# Antibody contacts on the glucitol operon activator protein

The surface covered on this target, the glucitol operon activator protein of Escherichia coli, consisted of loops, short stretches of helix and part of a strand. It mixed hydrophobic side chains with polar and charged ones, and the binder placed against it was an antibody Fv.

Target sequence: MVSALITVAVIAWCAQLALGGWQISRFNRAFDTLCQQGRVGVGRSSGRFKPRVVVAIALDDQQRIVDTLFMKGLTVFARPQKIPAITGMHAGDLQPDVIFPHDPLSQNALSLALKLKRG

Starting design: VH: QVQLVESGGGVVRPGRSLRLSCAASGFTFRLFAMNWVRQAPGKGLEWVAYIAAGTGQKYYRDSVKGRFTISRDDSKNTLYLQMNSLRTEDTAVYYCAREGIEIGSSGGISEVMDVWGLGTTVTVSS VL: DIVMTQSPLSLSVTPGEPASISCRSSQSLVNDYGNNQLDWYLQKPGHSPQLLIYLASERFSGVPDRFSGSGSGTEYTLKISRVEAEDVGVYYCMQNVEFPFTFGQGTKLEIK

Co-folded model of the target and the binder:
């Protein structure tokens, strides 16, 4: 009885660590690919009891978006995604409140990514 | 106020051409991908064409590929559909629709047709 | 091309009662990121279509909470918990997982 409960708890804990490690590894690979394509701006948005949002944009020498990375979620099951809708746009033309009209956390993350685009 | 207004519809014979325009106002047009969607009389909705904002990449339904050309002029806030070699089956109300980004509660991204125009009628008949 | 099939094609509902519309796709609408790329639109009589639901289950801004969407993979459902007179019109499901984007045939909702 007790050993079975301990065994289930250990299996659940190991699964959580493995899923978390897998998520971080997927993000890091996507981010490394992004960094190879140009100057990268990164923005993070978080709040108390709110899901975390990460937005990264890769820019060419003419300040155009060549690739993107987006991740939002509270759990280890969140996946890195692309935002192809903004690919090709000039970074100076982006308006975060227009791009993400109904998601303030994503607006903030994109806004920070645009400010932190140091190369 | 966000608005899309189509124009350029009319009655033409098969084989002729028309150019539809969609005038955008109240929003930053260059930041949005755009669609044309049509609806034949008494029928359902049918997607026709798409043009991306940044890259300008274009996609068409097979039945119009080679005959229709979607284009945009961001300096005039206007979307176009050049329709050549018109057929009777192209008879429809043509809507332009803007493609916005929405983020789901689980973090998924979707592009959605969040604003639609009023439509312009194209009739192709002998 | 992904074929979208709606059921029923016509629905008559007493005001205040629930309605349910189903949509089946010929292949999975789950994209590479695990998202169900299925939208619901309403076209009221004499009007342009309007977005109701995106990502299968998310209500668009301004849409009343009596509308709800569910489903995954190839089977999706739109439910209206208490039908009101302004809900009359034709409901379309649409997939945006791949080009060409395709709509269902539409479901006409009437009162009575």
């Amino acid at each position: 009885m007790v050993s079975a409960l301990i065994t289930v708890a250990v299996i659940a804990w190991c699964a959580q660590l493995a899923l978390g490690g897998w998520q971080i590894s997927r993000f890091n690979r996507a981010f490394d690919t992004l960094c190879q394509q140009g100057r990268v701006g990164v923005g993070r948005s978080s709040g108390r009891f709110k899901p975390r949002v990460v937005v990264a944009i890769a820019l060419d020498d003419q300040q155009r978006i060549v690739d993107t990375l987006f991740m939002k979620g509270l759990t280890v099951f969140a996946r890195p995604q692309k935002i192809p809708a903004i690919t090709g746009m000039h970074a100076g033309d982006l308006q975060p409140d227009v791009i993400f009209p109904h998601d303030p956390l994503s607006q903030n993350a994109l806004s920070l990514a645009l400010k932190l685009k140091r190369g | 106020q966000v608005q899309l207004v189509e124009s350029g519809g009319g009655v033409v014979r098969p084989g002729r051409s028309l150019r539809l325009s969609c005038a955008a106002s109240g929003f930053t047009f260059r930041l949005f991908a755009m669609n044309w969607v049509r609806q034949a009389p008494g029928k359902g909705l049918e997607w026709v064409a798409y043009i991306a904002a940044g890259t300008g990449q274009k996609y068409y339904r097979d039945s119009v590929k080679g005959r229709f050309t979607i284009s945009r002029d961001d300096s005039k806030n206007t979307l176009y559909l050049q329709m050549n070699s018109l057929r009777t089956e192209d008879t429809a109300v043509y809507y332009c629709a803007r493609e916005g980004i929405e983020i789901g509660s689980s973090g998924g991204i979707s592009e959605v047709m969040d604003v639609w125009g009023l439509g312009t009628t194209v009739t192709v008949s002998s | 091309d992904i074929v979208m099939t709606q059921s029923p094609l016509s629905l008559s509902v007493t005001p205040g009662e629930p309605a349910s519309i189903s949509c089946r796709s010929s292949q999975s609408l789950v994209n590479d990121y695990g998202n169900n790329q299925l939208d619901w639109y309403l076209q009221k009589p004499g009007h342009s279509p309007q977005l109701l639901i995106y990502l299968a289950s998310e209500r668009f801004s301004g849409v009343p909470d009596r509308f709800s969407g569910s489903g995954s993979g190839t089977e999706y459902t739109l439910k209206i918990s208490r039908v009101e007179a302004e809900d009359v019109g034709v409901y379309y499901c649409m997939q945006n997982v791949e080009f060409p984007f395709t709509f269902g045939q539409g479901t006409k909702l009437e009162i009575k």

None of these binders was made or assayed, and all structures and binding effects were computed. Binder residues are labelled heavy or light and numbered sequentially along each chain; all other residues belong to the target. Each mutant was built from, and compared with, the best design so far.

## Hydrophobic residues of the heavy loops

The first replacement, heavy Ile103 to Asn, changed a CDR-H3 residue that lay against the target's Phe70, Lys72, Phe100 and Asp103. Predicted binding was weaker, and isoleucine stayed. Asparagine reached only Phe100 and Asp103, and a polar amide was probably a poor partner for the two aromatic rings.

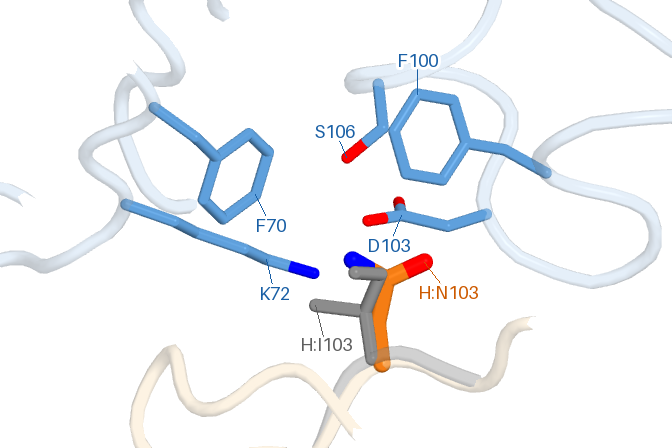
Heavy Ile103 to Asn, with the old side chain in gray, the new one in orange, and target residues including Phe70, Lys72 and Phe100 in blue. Only one of the repeated predictions is pictured each time, with dashes for its possible hydrogen bonds; a bond that most other predictions lack is treated as absent in the text.

Heavy Leu31 to Ile was paired with heavy Gly108 to Ser. The leucine, in CDR-H1, sat among Met89, Gln95, Val98 and Ile99, while the glycine grazed Gln81. The pair was predicted to be severely damaging and was dropped. The antibody could no longer be placed reliably, so no contacts explained the loss. Branching near the backbone at heavy 31 or a side chain at heavy 108 may have fitted badly.

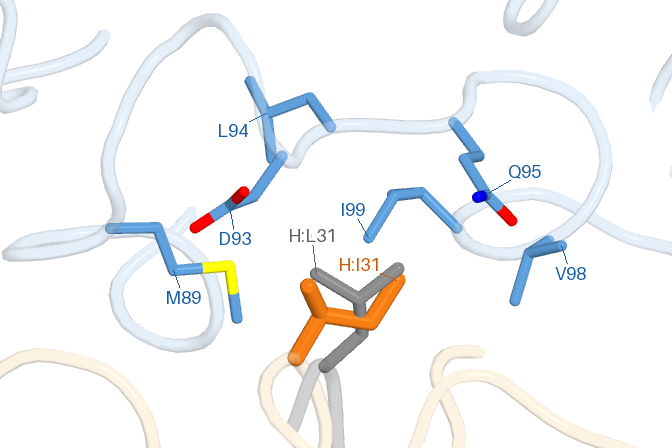
Heavy Leu31 to Ile beside target Met89, Gln95, Val98 and Ile99.

The next mutant combined heavy Ile103 to Val, at the Phe70 and Phe100 patch, with heavy Ile109 to Leu, where the old residue touched Phe70 and Gln81 and made a backbone hydrogen bond to the latter. It was expected to be a slightly stronger binder, and both replacements were carried forward. All the contacts of both positions survived, and leucine also reached Ile83. A better hydrophobic fit seemed likely, though neither replacement could be credited alone.

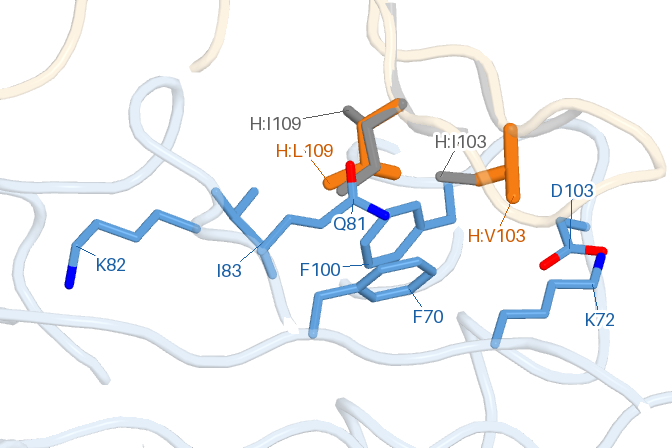
Heavy Ile103 to Val and heavy Ile109 to Leu with target Phe70, Gln81, Ile83 and Phe100.

Heavy Val103 to Lys again changed the residue facing Phe70, Lys72, Phe100 and Asp103. Predicted binding was far weaker, so valine remained. No dependable binding arrangement emerged. Presumably a long, positive side chain suited neither the aromatic patch nor neighbouring Lys72.

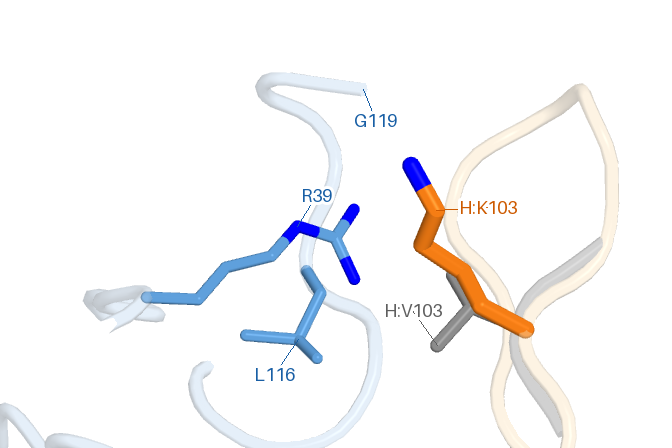
Heavy Val103 to Lys, with the earlier binder superimposed on the new pose and target Arg39, Leu116 and Gly119 drawn.

## Polar contacts around Gln81, Asp93 and His102

Light Asn35 to Tyr replaced a CDR-L1 residue that hydrogen-bonded to Gln81. The change was predicted to be tolerated, with no clear gain, and was not kept. Tyrosine rested against Gln81, perhaps making up in surface contact for the missing bond, while heavy Leu109 lost touch with Ile83.

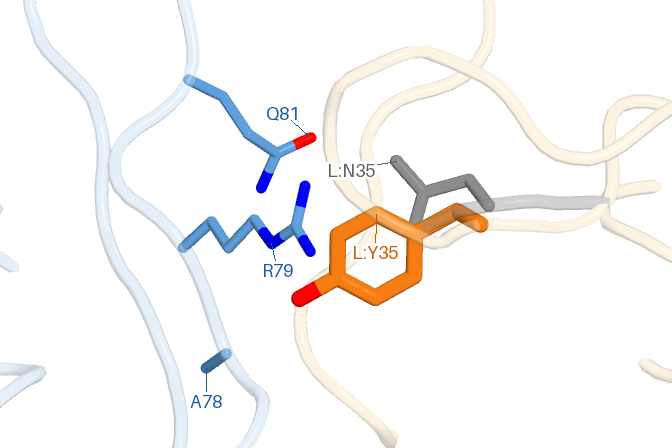
Light Asn35 to Tyr near target Ala78, Arg79 and Gln81.

Heavy Gly108 to Arg came with light Phe60 to Thr; the glycine had skimmed Gln81, and the CDR-L2 phenylalanine had leaned on His102. The mutant was expected to be a weaker binder and was set aside. Arginine lay near the similarly charged Arg79, threonine made no lasting contact, and heavy Gly107 and light Asn35 lost their hydrogen bonds to Gln81. Repulsion, removal of the ring, or both could have been responsible.

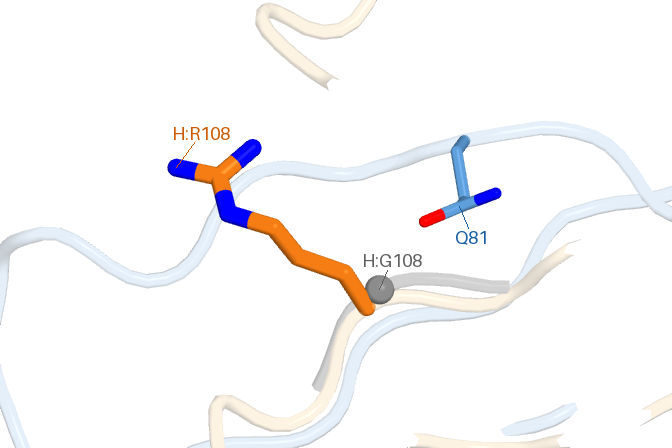
Heavy Gly108 to Arg beside target Gln81.

Heavy Arg30 to Ser altered a residue that had formed a salt bridge with Asp93 at the start but now only brushed Met89, Asp93 and Gln95. Predicted binding was slightly weaker, and arginine was retained. Serine kept just a faint contact with Met89. The long arginine may have helped seat the antibody, since CDR-H3 contacts with Lys72 and Ile83 also disappeared.

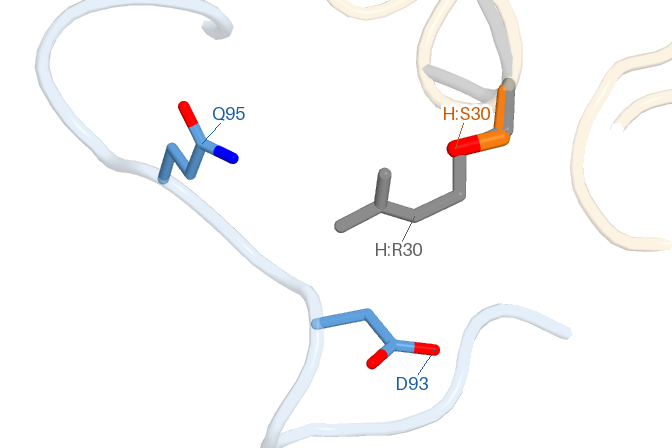
Heavy Arg30 to Ser with target Asp93 and Gln95.

Light Tyr33 to Ser and light Ser61 to Asn changed residues lying against Gln81 and His102, respectively. Together they were predicted to be damaging, and neither was adopted. Both contacts persisted, and the new serine hydrogen-bonded to the backbone of Pro80, but heavy Glu102 no longer pressed against His102. Possibly the new bond was worth less than the tyrosine ring, although the two replacements were never separated.

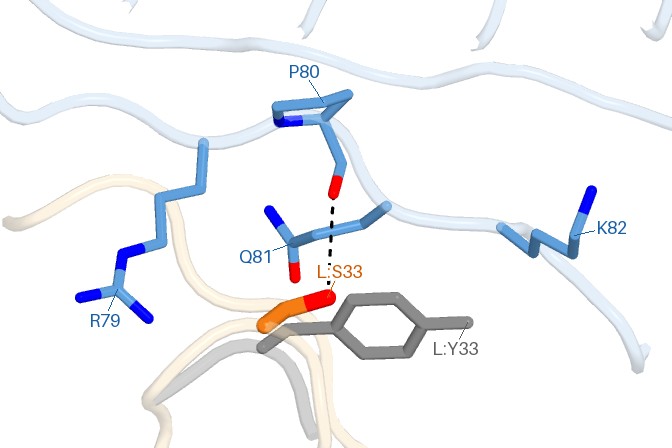
Light Tyr33 to Ser alongside target Arg79, Pro80, Gln81 and Lys82.

## The target stretch from Val98 to His102

One mutant joined heavy Gly54 to Gln, heavy Ile101 to Val and heavy Gly104 to Phe. Heavy Gly54, in CDR-H2, had lightly touched Thr87, Gly88 and Met89; the isoleucine had contacted Ala85 and Phe100; heavy Gly104 had just reached Lys72. A far weaker binder was expected, and the set was discarded. Its position on the target was too uncertain to interpret. Large side chains may have crowded the glycine sites or distorted their loops.

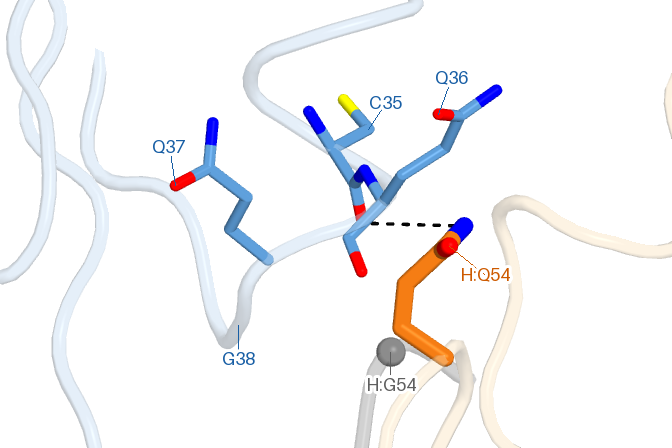
Heavy Gly54 to Gln, with the earlier binder superimposed on the new pose and target Cys35, Gln36, Gln37 and Gly38 drawn.

Heavy Phe32 to His, heavy Glu99 to Ala and light Phe60 to Tyr came next. The heavy phenylalanine had touched Val98 and the light one His102, while the glutamate had no regular partner. The combination was predicted to be advantageous and became the best design so far. The new rings kept the same partners and alanine gained none, so the contacts did not explain the gain or single out a replacement.

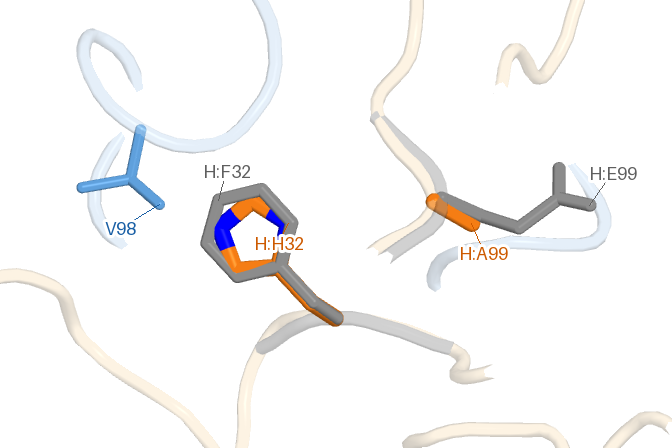
Heavy Phe32 to His and heavy Glu99 to Ala with target Val98.

Heavy Thr28 to Pro changed a CDR-H1 residue in marginal contact with Gln95 and Val98. Predicted binding was slightly stronger, and proline was kept. Its ring settled against Val98, while Asp93 regained its salt bridge with heavy Arg30 and met heavy Leu31. Proline probably offered a better nonpolar contact and may have steadied the loop.

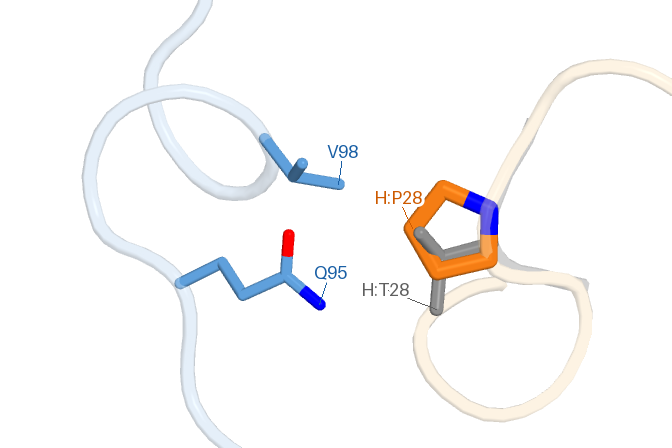
Heavy Thr28 to Pro near target Gln95 and Val98.

Heavy Pro28 to Thr, heavy Val103 to Ile and light Tyr60 to Phe restored starting residues at positions touching Val98, the Phe70 and Phe100 patch, and His102, respectively. This was predicted to be damaging and was not carried forward. Isoleucine matched valine's contacts, but threonine and phenylalanine scarcely reached their partners, and the Asp93 salt bridge opened. That suggested losses at heavy 28 and light 60, without isolating either.

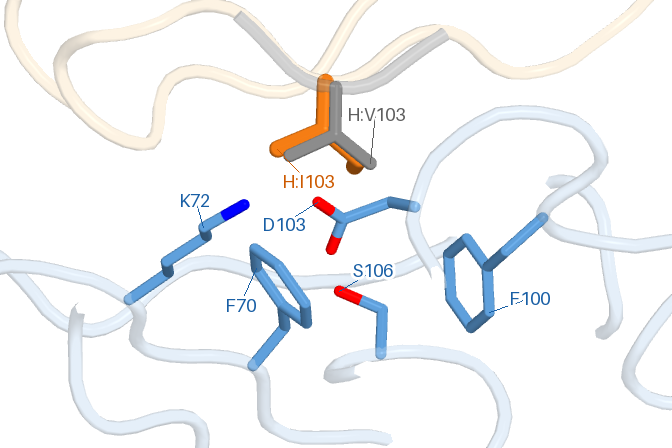
Heavy Val103 to Ile among target Phe70, Lys72, Phe100 and Asp103.

Heavy Ile101 to Val, heavy Glu102 to Thr and light Gly34 to Gln were tried together. The isoleucine had spanned Ala85 and Phe100, the glutamate had touched and hydrogen-bonded to His102, and the glycine had grazed Arg79. Predicted binding was weaker, leaving the best design so far unchanged. Valine lost Ala85 and threonine lost His102, which probably outweighed glutamine's fuller contact with Arg79.

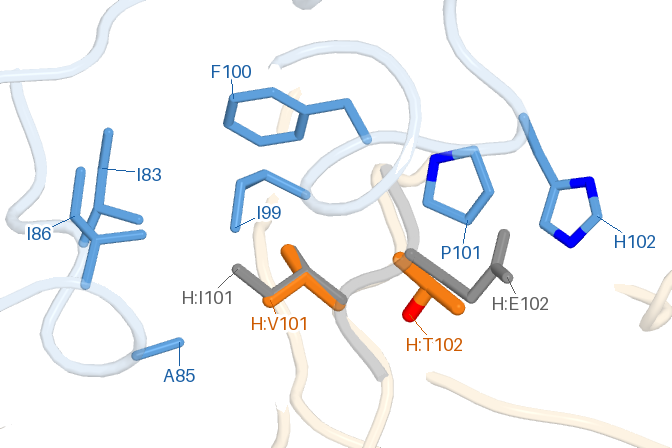
Heavy Ile101 to Val and heavy Glu102 to Thr with target Ala85, Phe100 and His102.

## Acids and amides of the light loops

Light Glu58 to Asp shortened a CDR-L2 residue with no consistent target contact. It was predicted to be tolerated, making little difference, and was not retained. Aspartate likewise stayed clear of the target, the likely reason, although the salt bridge from heavy Arg30 to Asp93 was lost.

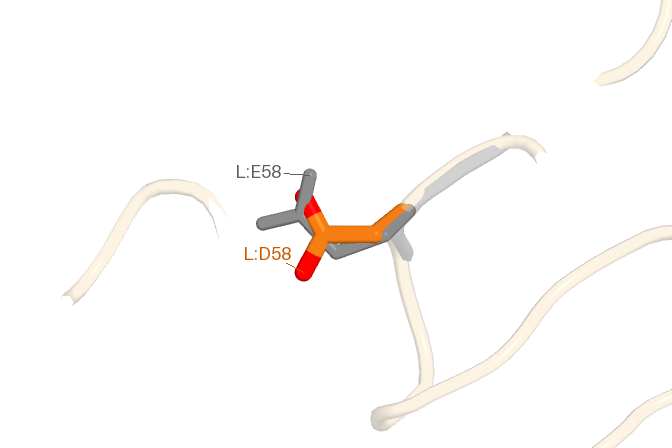
Light Glu58 to Asp, with no target residue near enough to draw.

Light Asn31 to Asp was then combined with light Glu58 to Asp; neither old residue had a stable target partner. Predicted binding was about the same, and the pair was left out. Neither aspartate engaged the target, and the Asp93 salt bridge vanished again, suggesting that it was dispensable.

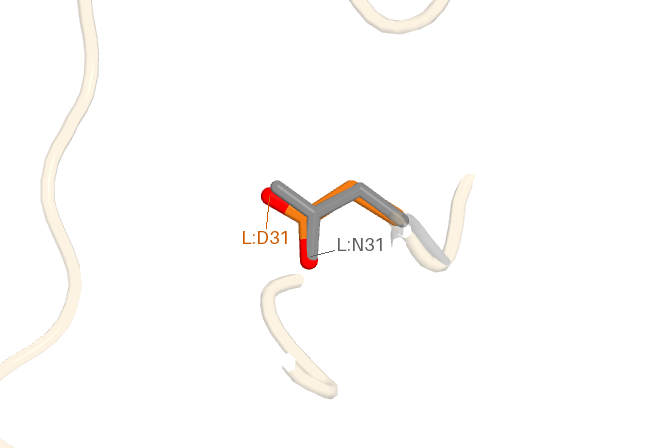
Light Asn31 to Asp, with no target residue within drawing distance.

## The whole interface

The best design overall carried heavy Pro28, heavy His32, heavy Ala99, heavy Val103, heavy Leu109 and light Tyr60. Its interface was modelled with confidence, and it was expected to be a far stronger binder than the starting design.

Final design: VH: QVQLVESGGGVVRPGRSLRLSCAASGFPFRLHAMNWVRQAPGKGLEWVAYIAAGTGQKYYRDSVKGRFTISRDDSKNTLYLQMNSLRTEDTAVYYCARAGIEVGSSGGLSEVMDVWGLGTTVTVSS VL: DIVMTQSPLSLSVTPGEPASISCRSSQSLVNDYGNNQLDWYLQKPGHSPQLLIYLASERYSGVPDRFSGSGSGTEYTLKISRVEAEDVGVYYCMQNVEFPFTFGQGTKLEIK

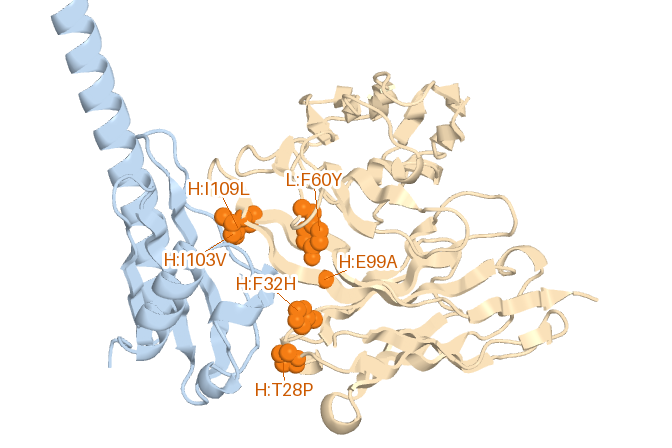
The final complex, with the target in pale blue, the binder in pale orange and side chains that differ from the start as orange spheres.

The predictions favored aliphatic CDR-H3 residues over Phe70, Ala85 and Phe100, namely heavy Ile101, heavy Val103 and heavy Leu109. Around Asp93 and Val98 they favored heavy Pro28 and heavy Arg30, each by a small margin, alongside heavy Leu31 and a ring at heavy 32. His102 was best served by designs with a hydrogen-bonding heavy Glu102 and an aromatic light Tyr60. Gln81 was held by the CDR-H3 backbone, light Tyr33 and light Asn35, where tyrosine was also tolerated.

The clearest thing to avoid was a polar or charged residue at heavy 103, judging by asparagine and lysine. Less certainly, because the replacements came in groups, the predictions disfavored adding side chains to the glycines at heavy 54, 104 and 108, placing isoleucine at heavy 31, or shrinking heavy Ile101, heavy Glu102 or the rings at light 33 and 60.